# Side-chain variants of a nanobody against a Bilophila ferredoxin-type protein

Target, a 4Fe-4S ferredoxin-type domain-containing protein from Bilophila: MEIKRVHIAYFSPTGTTKRTLRAVAEGFGCSELSETDWGDPKSRAAILKTGPDELVIAGMPVYYGRIPSLFHEGLPLRGEGTPFVPVAVYGNRHYDDAVLELKTLGEAAGCVTLGAAAFVAQHCLNPDMGRGRPDASDLAVMKRFGSALRAKADGLAGSMPPLSVPGAVPYKEYKPTPFAPELLDAETCIRCGLCARTCPVRIIDSETYAVTEPERCLFCFGCVRICPVAVRGPRPEVAPVFAAQMAGLAARCTERREPELFL

Starting binder, a nanobody (VHH) of 119 residues: EVQLVESGGGLVQAGGSLRLSCAASGFTISSRQMGWYRQAPGKQRVVVASINSDDSTYYPDSVKGRFTISRDNAKNTVYLQMNSLKPEDTAVYYCAKISIINFELDHHWGQGTQVTVSS

The site centred on a target loop running from Cys227 to Pro234. Binder residues Gln33, Ser50 and Asn52 hydrogen-bonded to the backbone in and just before this loop, while Val47, Tyr58 and Ile98 covered a nonpolar patch that included target Ile190, Pro228, Val229 and Ala230. The binder's CDR1 lay against target Arg131, and Phe103 of CDR3 met target Pro234 and Phe242. Numbering is sequential along each chain and follows no antibody scheme.

None of these binders was made or assayed, and all structures and outcomes were computed.

## CDR3 and the central target loop

Step 1 combined S30L, I101Y and F103D. In this model, the swaps appeared to leave the binder worse at binding the target. Binder Ser30 had only grazed target Arg131, and Ile101 had no lasting contact, whereas Phe103 had rested on target Pro234 and Phe242. The variant could not be placed reliably. A carboxylate would suit that nonpolar surface poorly, although its effect was not separated from the others. The starting sequence remained the working design.

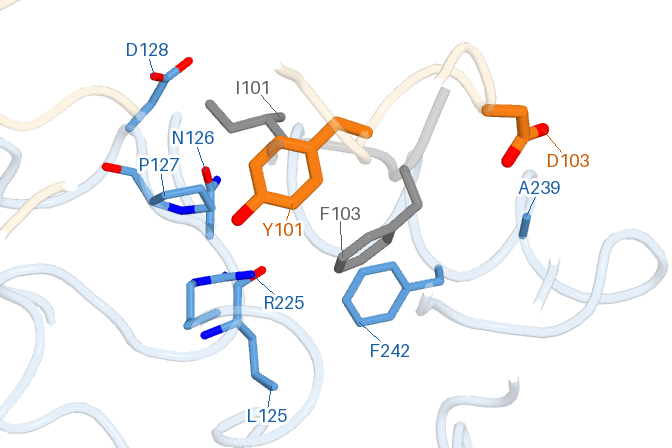
I101Y and F103D laid onto the earlier pose, with old side chains in gray, new ones in orange and target residues, including Leu125, Arg225 and Phe242, in blue. Here and below, any dashes link polar atoms that lie close in one sampled model; the text goes by what most predictions agree on, which may be fewer bonds.

Step 2 made the CDR3 swap I100L, which seemed to leave predicted affinity higher. Isoleucine had made no consistent contact, while leucine brushed target Val224, Ala230 and Arg232. Moving the side-chain branch away from the backbone may have eased the fit, but such light contacts explained little. Leu100 entered the working design.

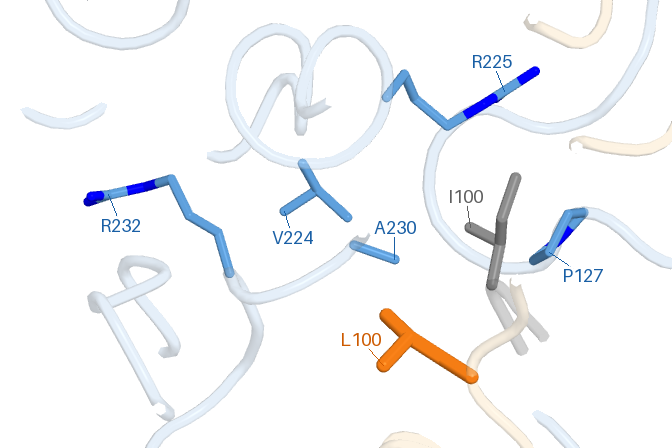
I100L near target Val224, Ala230 and Arg232.

Step 3 changed the adjacent residue with S99G, and predicted affinity improved greatly over the working design. Serine had no stable partner, and glycine only skimmed target Ala230. Elsewhere, binder Tyr37 came to rest on target Val229, and binder His107 gained a hydrogen bond to the Ala230 backbone. Binder Gln33 lost its bond to target Pro228, Ser50 its packing there, and Tyr58 its contact with target Cys192. Glycine's small size and backbone freedom plausibly let CDR3 settle differently against the loop. The swap was carried forward.

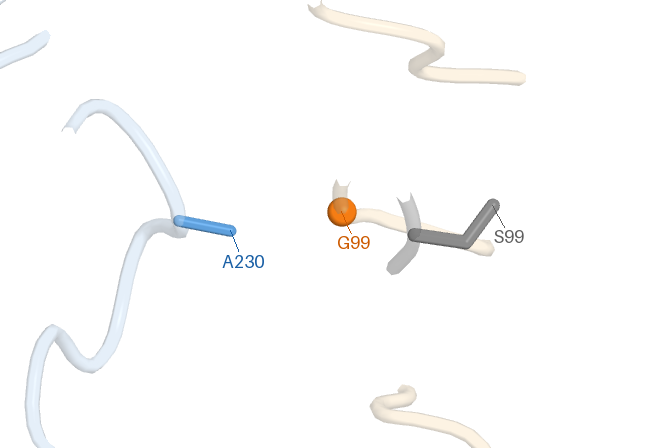
S99G beside target Ala230.

Step 4 tested L100M, with the prediction that binding would be essentially untouched if the swap were made. Binder Leu100 by then lay in light contact with target Val224, Arg232, Gly233 and Pro234. Methionine pressed more closely on Gly233 and Pro234 to no evident benefit, suggesting that either nonpolar chain sufficed. Leu100 was kept.

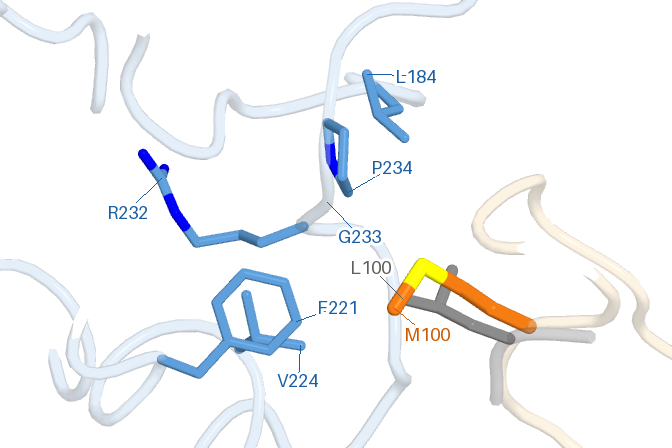
L100M among target Val224, Arg232, Gly233 and Pro234.

## The backbone contacts and their flanks

Step 5 introduced S31N, I98V and N102S, which together were predicted to impair binding severely. Binder Asn31 kept the backbone hydrogen bond to target Arg131, but its packing moved to Gly132. Binder Val98 retained target Ala230 and lost Val229, and Ser102 grazed target Ala243 without reaching Ala239 as asparagine had. The contacts lost in step 3 returned. These modest shifts did not account for so large a decline, and none of the swaps was kept.

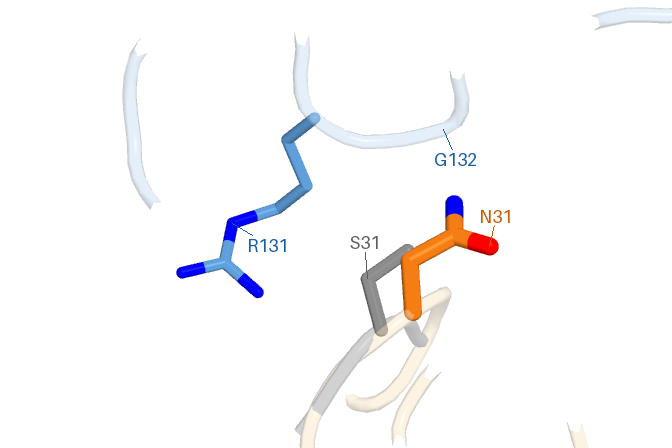
S31N beside target Arg131 and Gly132.

Step 6 made S50V in CDR2. Judged against the working design, it conferred greatly diminished binding in the model. Binder Ser50 had hydrogen-bonded to the backbone of target Pro228, and the variant had no dependable pose. Valine lacks the hydroxyl and adds bulk, either of which could disrupt a close polar contact. Serine stayed.

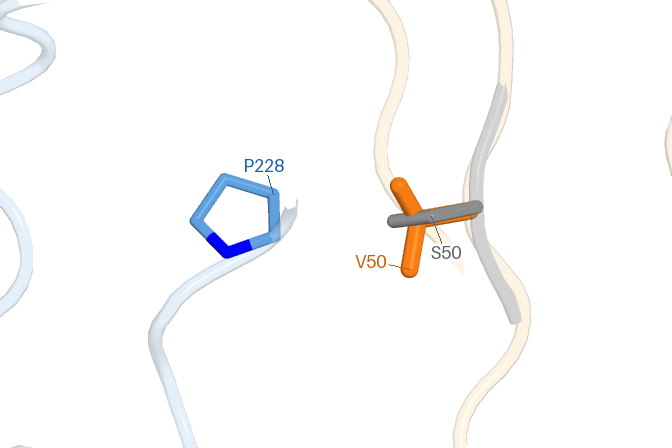
S50V laid onto the earlier pose beside target Pro228.

Step 7 made H107M in CDR3, which in this model appeared to leave the binder much worse at binding. Histidine had bonded to the backbone of target Ala230, a role that methionine's largely nonpolar chain is poorly equipped to fill. The loss of that bond may explain why no convincing complex emerged. His107 was retained.

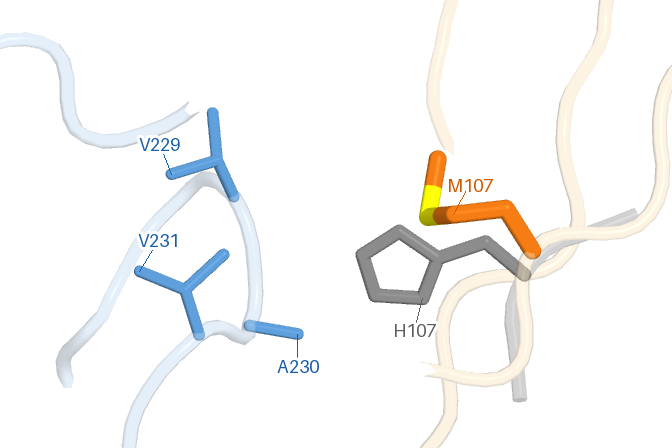
H107M laid onto the earlier pose near target Val229, Ala230 and Val231.

Step 8 combined S31E, Y58W and I98V, which seemed to leave computed affinity higher. At binder position 31, a backbone hydrogen bond to target Arg131 gave way to a salt bridge, with packing preserved. Binder Trp58 kept tyrosine's contacts with target Ile190 and Pro228, and its larger ring also reached Leu194. Val98 again lost target Val229, while binder Gln33 regained its bond to Pro228 and Ser50 its packing there. Charge pairing and wider nonpolar coverage were both plausible contributors, but neither was isolated. All three swaps entered the working design.

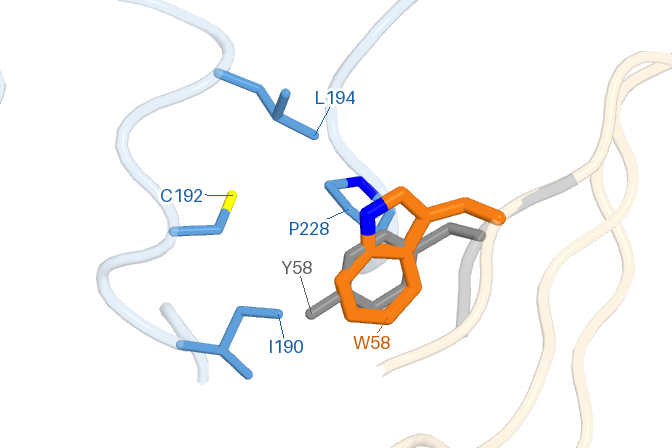
Y58W with target Ile190, Cys192, Leu194 and Pro228.

## CDR2 and the patch around target Phe242

Step 9 introduced N52R, D54R and F103L, and predicted affinity diminished sharply versus the working design. Binder Asn52 had bonded to the backbone of target Arg225, and Asp54 had paired with its charge. Binder Phe103 had by then occupied a broad patch of target Leu125, Phe221, Pro234, Ala239, Phe242, Ala243 and Met246. The variant's placement was uncertain. The new arginines may have repelled Arg225, and leucine may have underfilled the patch. The set was dropped.

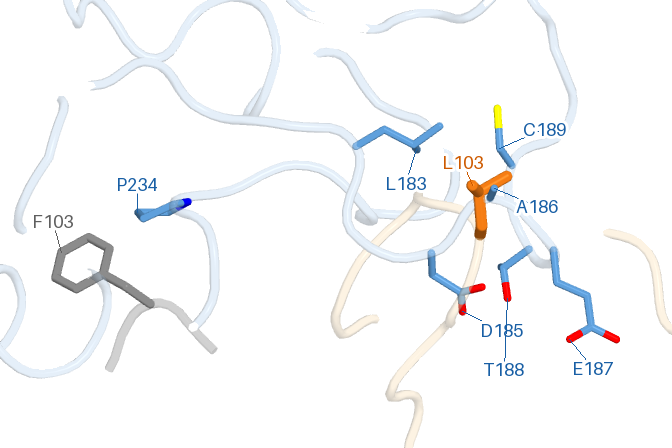
F103L laid onto the earlier pose, with target residues including Leu183, Asp185 and Pro234.

Step 10 tested S50R. If this swap were made, binding would be expected to suffer badly. Serine had both bonded to and nestled against target Pro228, and the arginine variant found no reliable pose. Because arginine can donate hydrogen bonds, this result and the one for valine pointed to limited room at binder position 50. Ser50 remained.

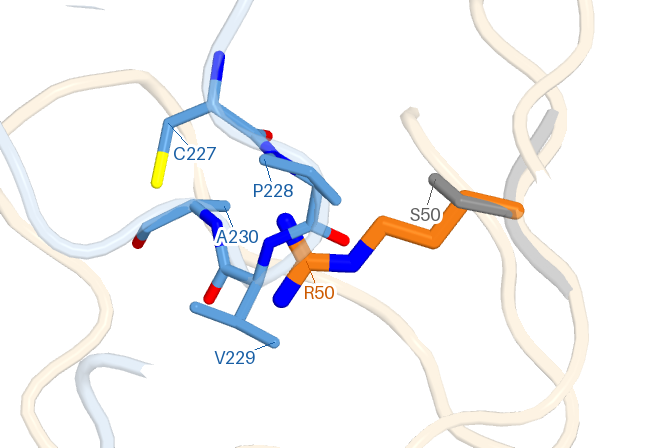
S50R laid onto the earlier pose along target Cys227 to Ala230.

Step 11 made S53E, which probably made little difference to modelled binding. Binder Ser53 had lightly touched target Gln122 and Arg225. Glutamate hydrogen-bonded to Gln122 and formed a salt bridge with target Arg131, but binder Glu31 lost its own bridge to that arginine. One ion pair had apparently replaced another, and the working design was unchanged.

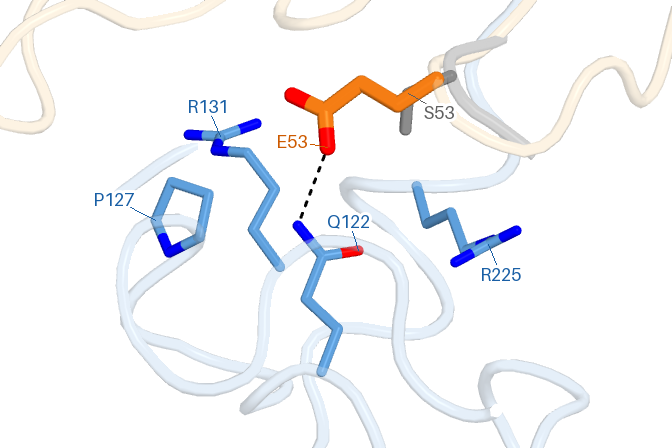
S53E near target Gln122, Arg131 and Arg225.

Step 12 made F103N alone. Judged against the working design, it conferred far weaker predicted binding. Asparagine still met target Pro234, Ala239 and Phe242 and bonded to the Ala239 backbone, but it lost Leu125, Phe221, Ala243 and Met246. Binder Glu31 also gained a backbone bond to target Arg131. The added hydrogen bonds evidently could not replace a large ring on this nonpolar surface, so Phe103 stayed.

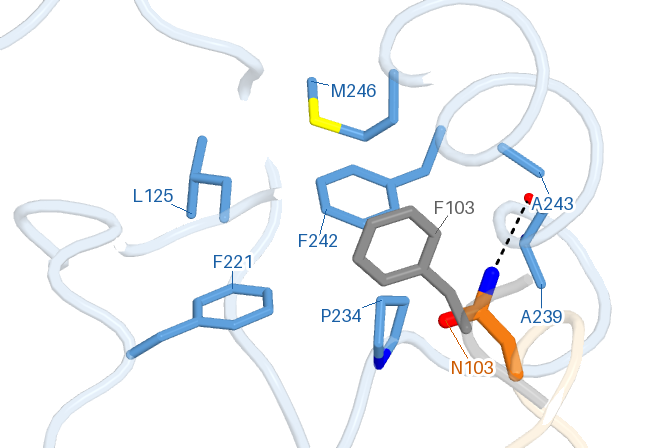
F103N among target residues including Leu125, Phe221, Ala239, Phe242 and Met246.

## The central loop and the polar rim

Step 13 combined Q33M, V98Y and G99M. In this model, they appeared to leave the binder far worse at binding. Binder Gln33 had bonded to the backbone of target Cys227 and Pro228, while Val98 lay against target Ala230 and Gly99 just reached it. No trustworthy pose was obtained. Lost hydrogen bonds and crowding near Ala230 were both possible causes, and the swaps were discarded.

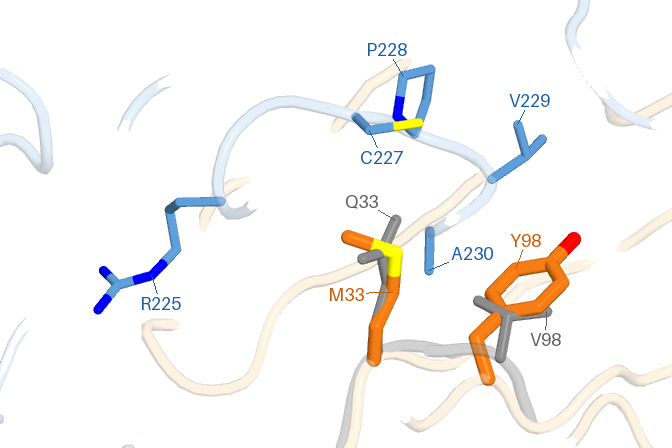
Q33M and V98Y near target Cys227, Pro228, Val229 and Ala230.

Step 14 made D54W in CDR2, which seemed to leave predicted affinity lower. Tryptophan lay against target Gln122 and Arg225 but gave up aspartate's salt bridge to Arg225. Binder Glu31 also came near the like-charged target Asp128, and binder Asn102 settled on target Ala243. Charge pairing appeared to be worth more than extra packing at this polar edge. Asp54 was kept.

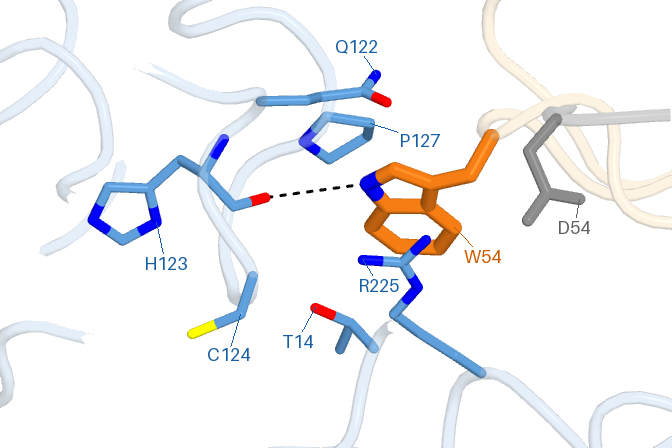
D54W with target residues including Gln122 and Arg225.

Step 15 introduced E31S, Q33Y and H107R, and computed affinity fell relative to the working design. Binder Ser31 touched target Arg131 without a salt bridge. Tyr33 kept the bonds to target Cys227 and Pro228 and added packing on Pro228 and Ala230, while Arg107 bonded to the backbone of target Val229 instead of Ala230. Binder Ser30, Arg32 and Ser53 gained polar contacts with target Arg131, Asp128 and Gln122, respectively, but Ser50 lost its hold on Pro228 and Asp54 its bridge to target Arg225. The losses may have outweighed the gains, though no single swap could be blamed. None was adopted.

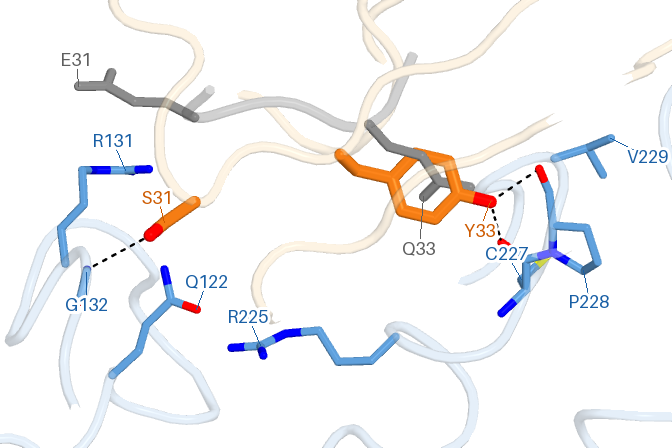
Q33Y and E31S with target residues including Arg131, Cys227 and Pro228.

Step 16 tested H107I. If it were made, binding would be heavily compromised, according to the prediction. Isoleucine's side chain cannot reproduce histidine's bond to the backbone of target Ala230, and the variant had no well-defined position on the target. Together with the methionine result, this suggested a need for a polar group here. His107 remained.

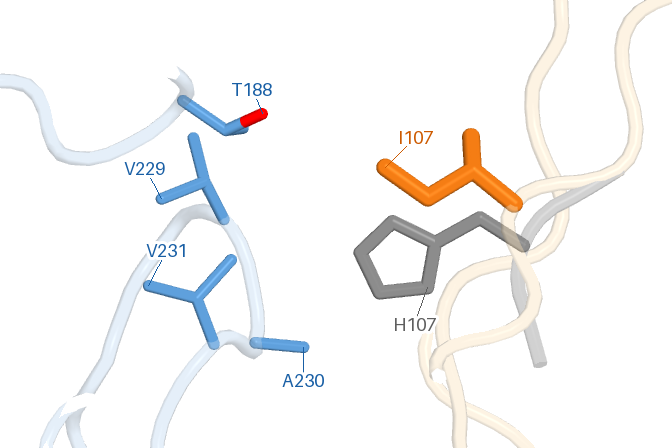
H107I laid onto the earlier pose near target Thr188, Val229, Ala230 and Val231.

Step 17 combined W58V, G99Q and L105K, which were predicted to impair binding greatly. Binder Trp58 had covered target Ile190, Leu194 and Pro228, Gly99 had skimmed target Ala230, and Leu105 had rested on target Leu184 and Val231. The new complex was too uncertain to interpret. Reduced coverage, a more crowded CDR3 and a charge on a nonpolar surface could each have contributed. The working design stood.

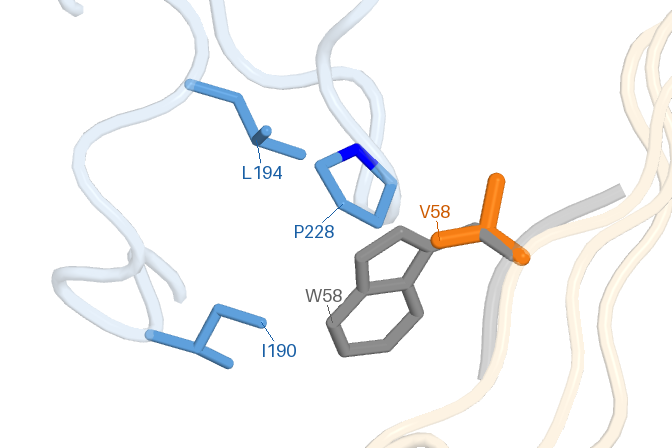
W58V laid onto the earlier pose beside target Ile190, Leu194 and Pro228.

## The interface as a whole

The best design of the series carried S31E, Y58W, I98V, S99G and I100L. Its interface was modelled with confidence, and its predicted binding was far better than that of the starting binder.

Final sequence: EVQLVESGGGLVQAGGSLRLSCAASGFTISERQMGWYRQAPGKQRVVVASINSDDSTWYPDSVKGRFTISRDNAKNTVYLQMNSLKPEDTAVYYCAKVGLINFELDHHWGQGTQVTVSS

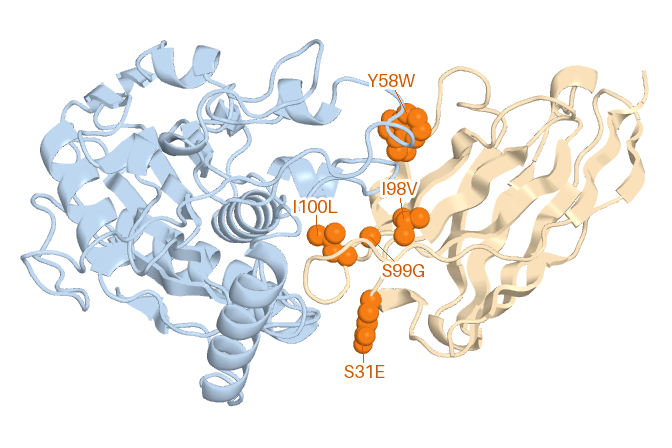
The final complex, with the target in pale blue, the binder in pale orange and side chains that differ from the start as orange spheres.

The predictions favored a binder that hydrogen-bonded to the backbone in and beside the central target loop through Gln33, Ser50, Asn52 and His107. Single swaps supported a small polar residue at binder position 50, histidine at 107, glycine at 99, and leucine or methionine at 100. They also supported a large nonpolar ring at 103, facing the patch around target Phe242, and an acid at 54, opposite target Arg225.

Binder Trp58 and Leu105 on nonpolar surfaces, and Glu31 opposite target Arg131, belonged to the favored arrangement but were varied only in combinations, as were Gln33 and Asn52. A second acid near Arg131 added no clear benefit. The predictions argued against bulk at binder position 50 and possibly 99, nonpolar replacements at 107, a small polar residue at 103, and trading the charge at 54 for packing.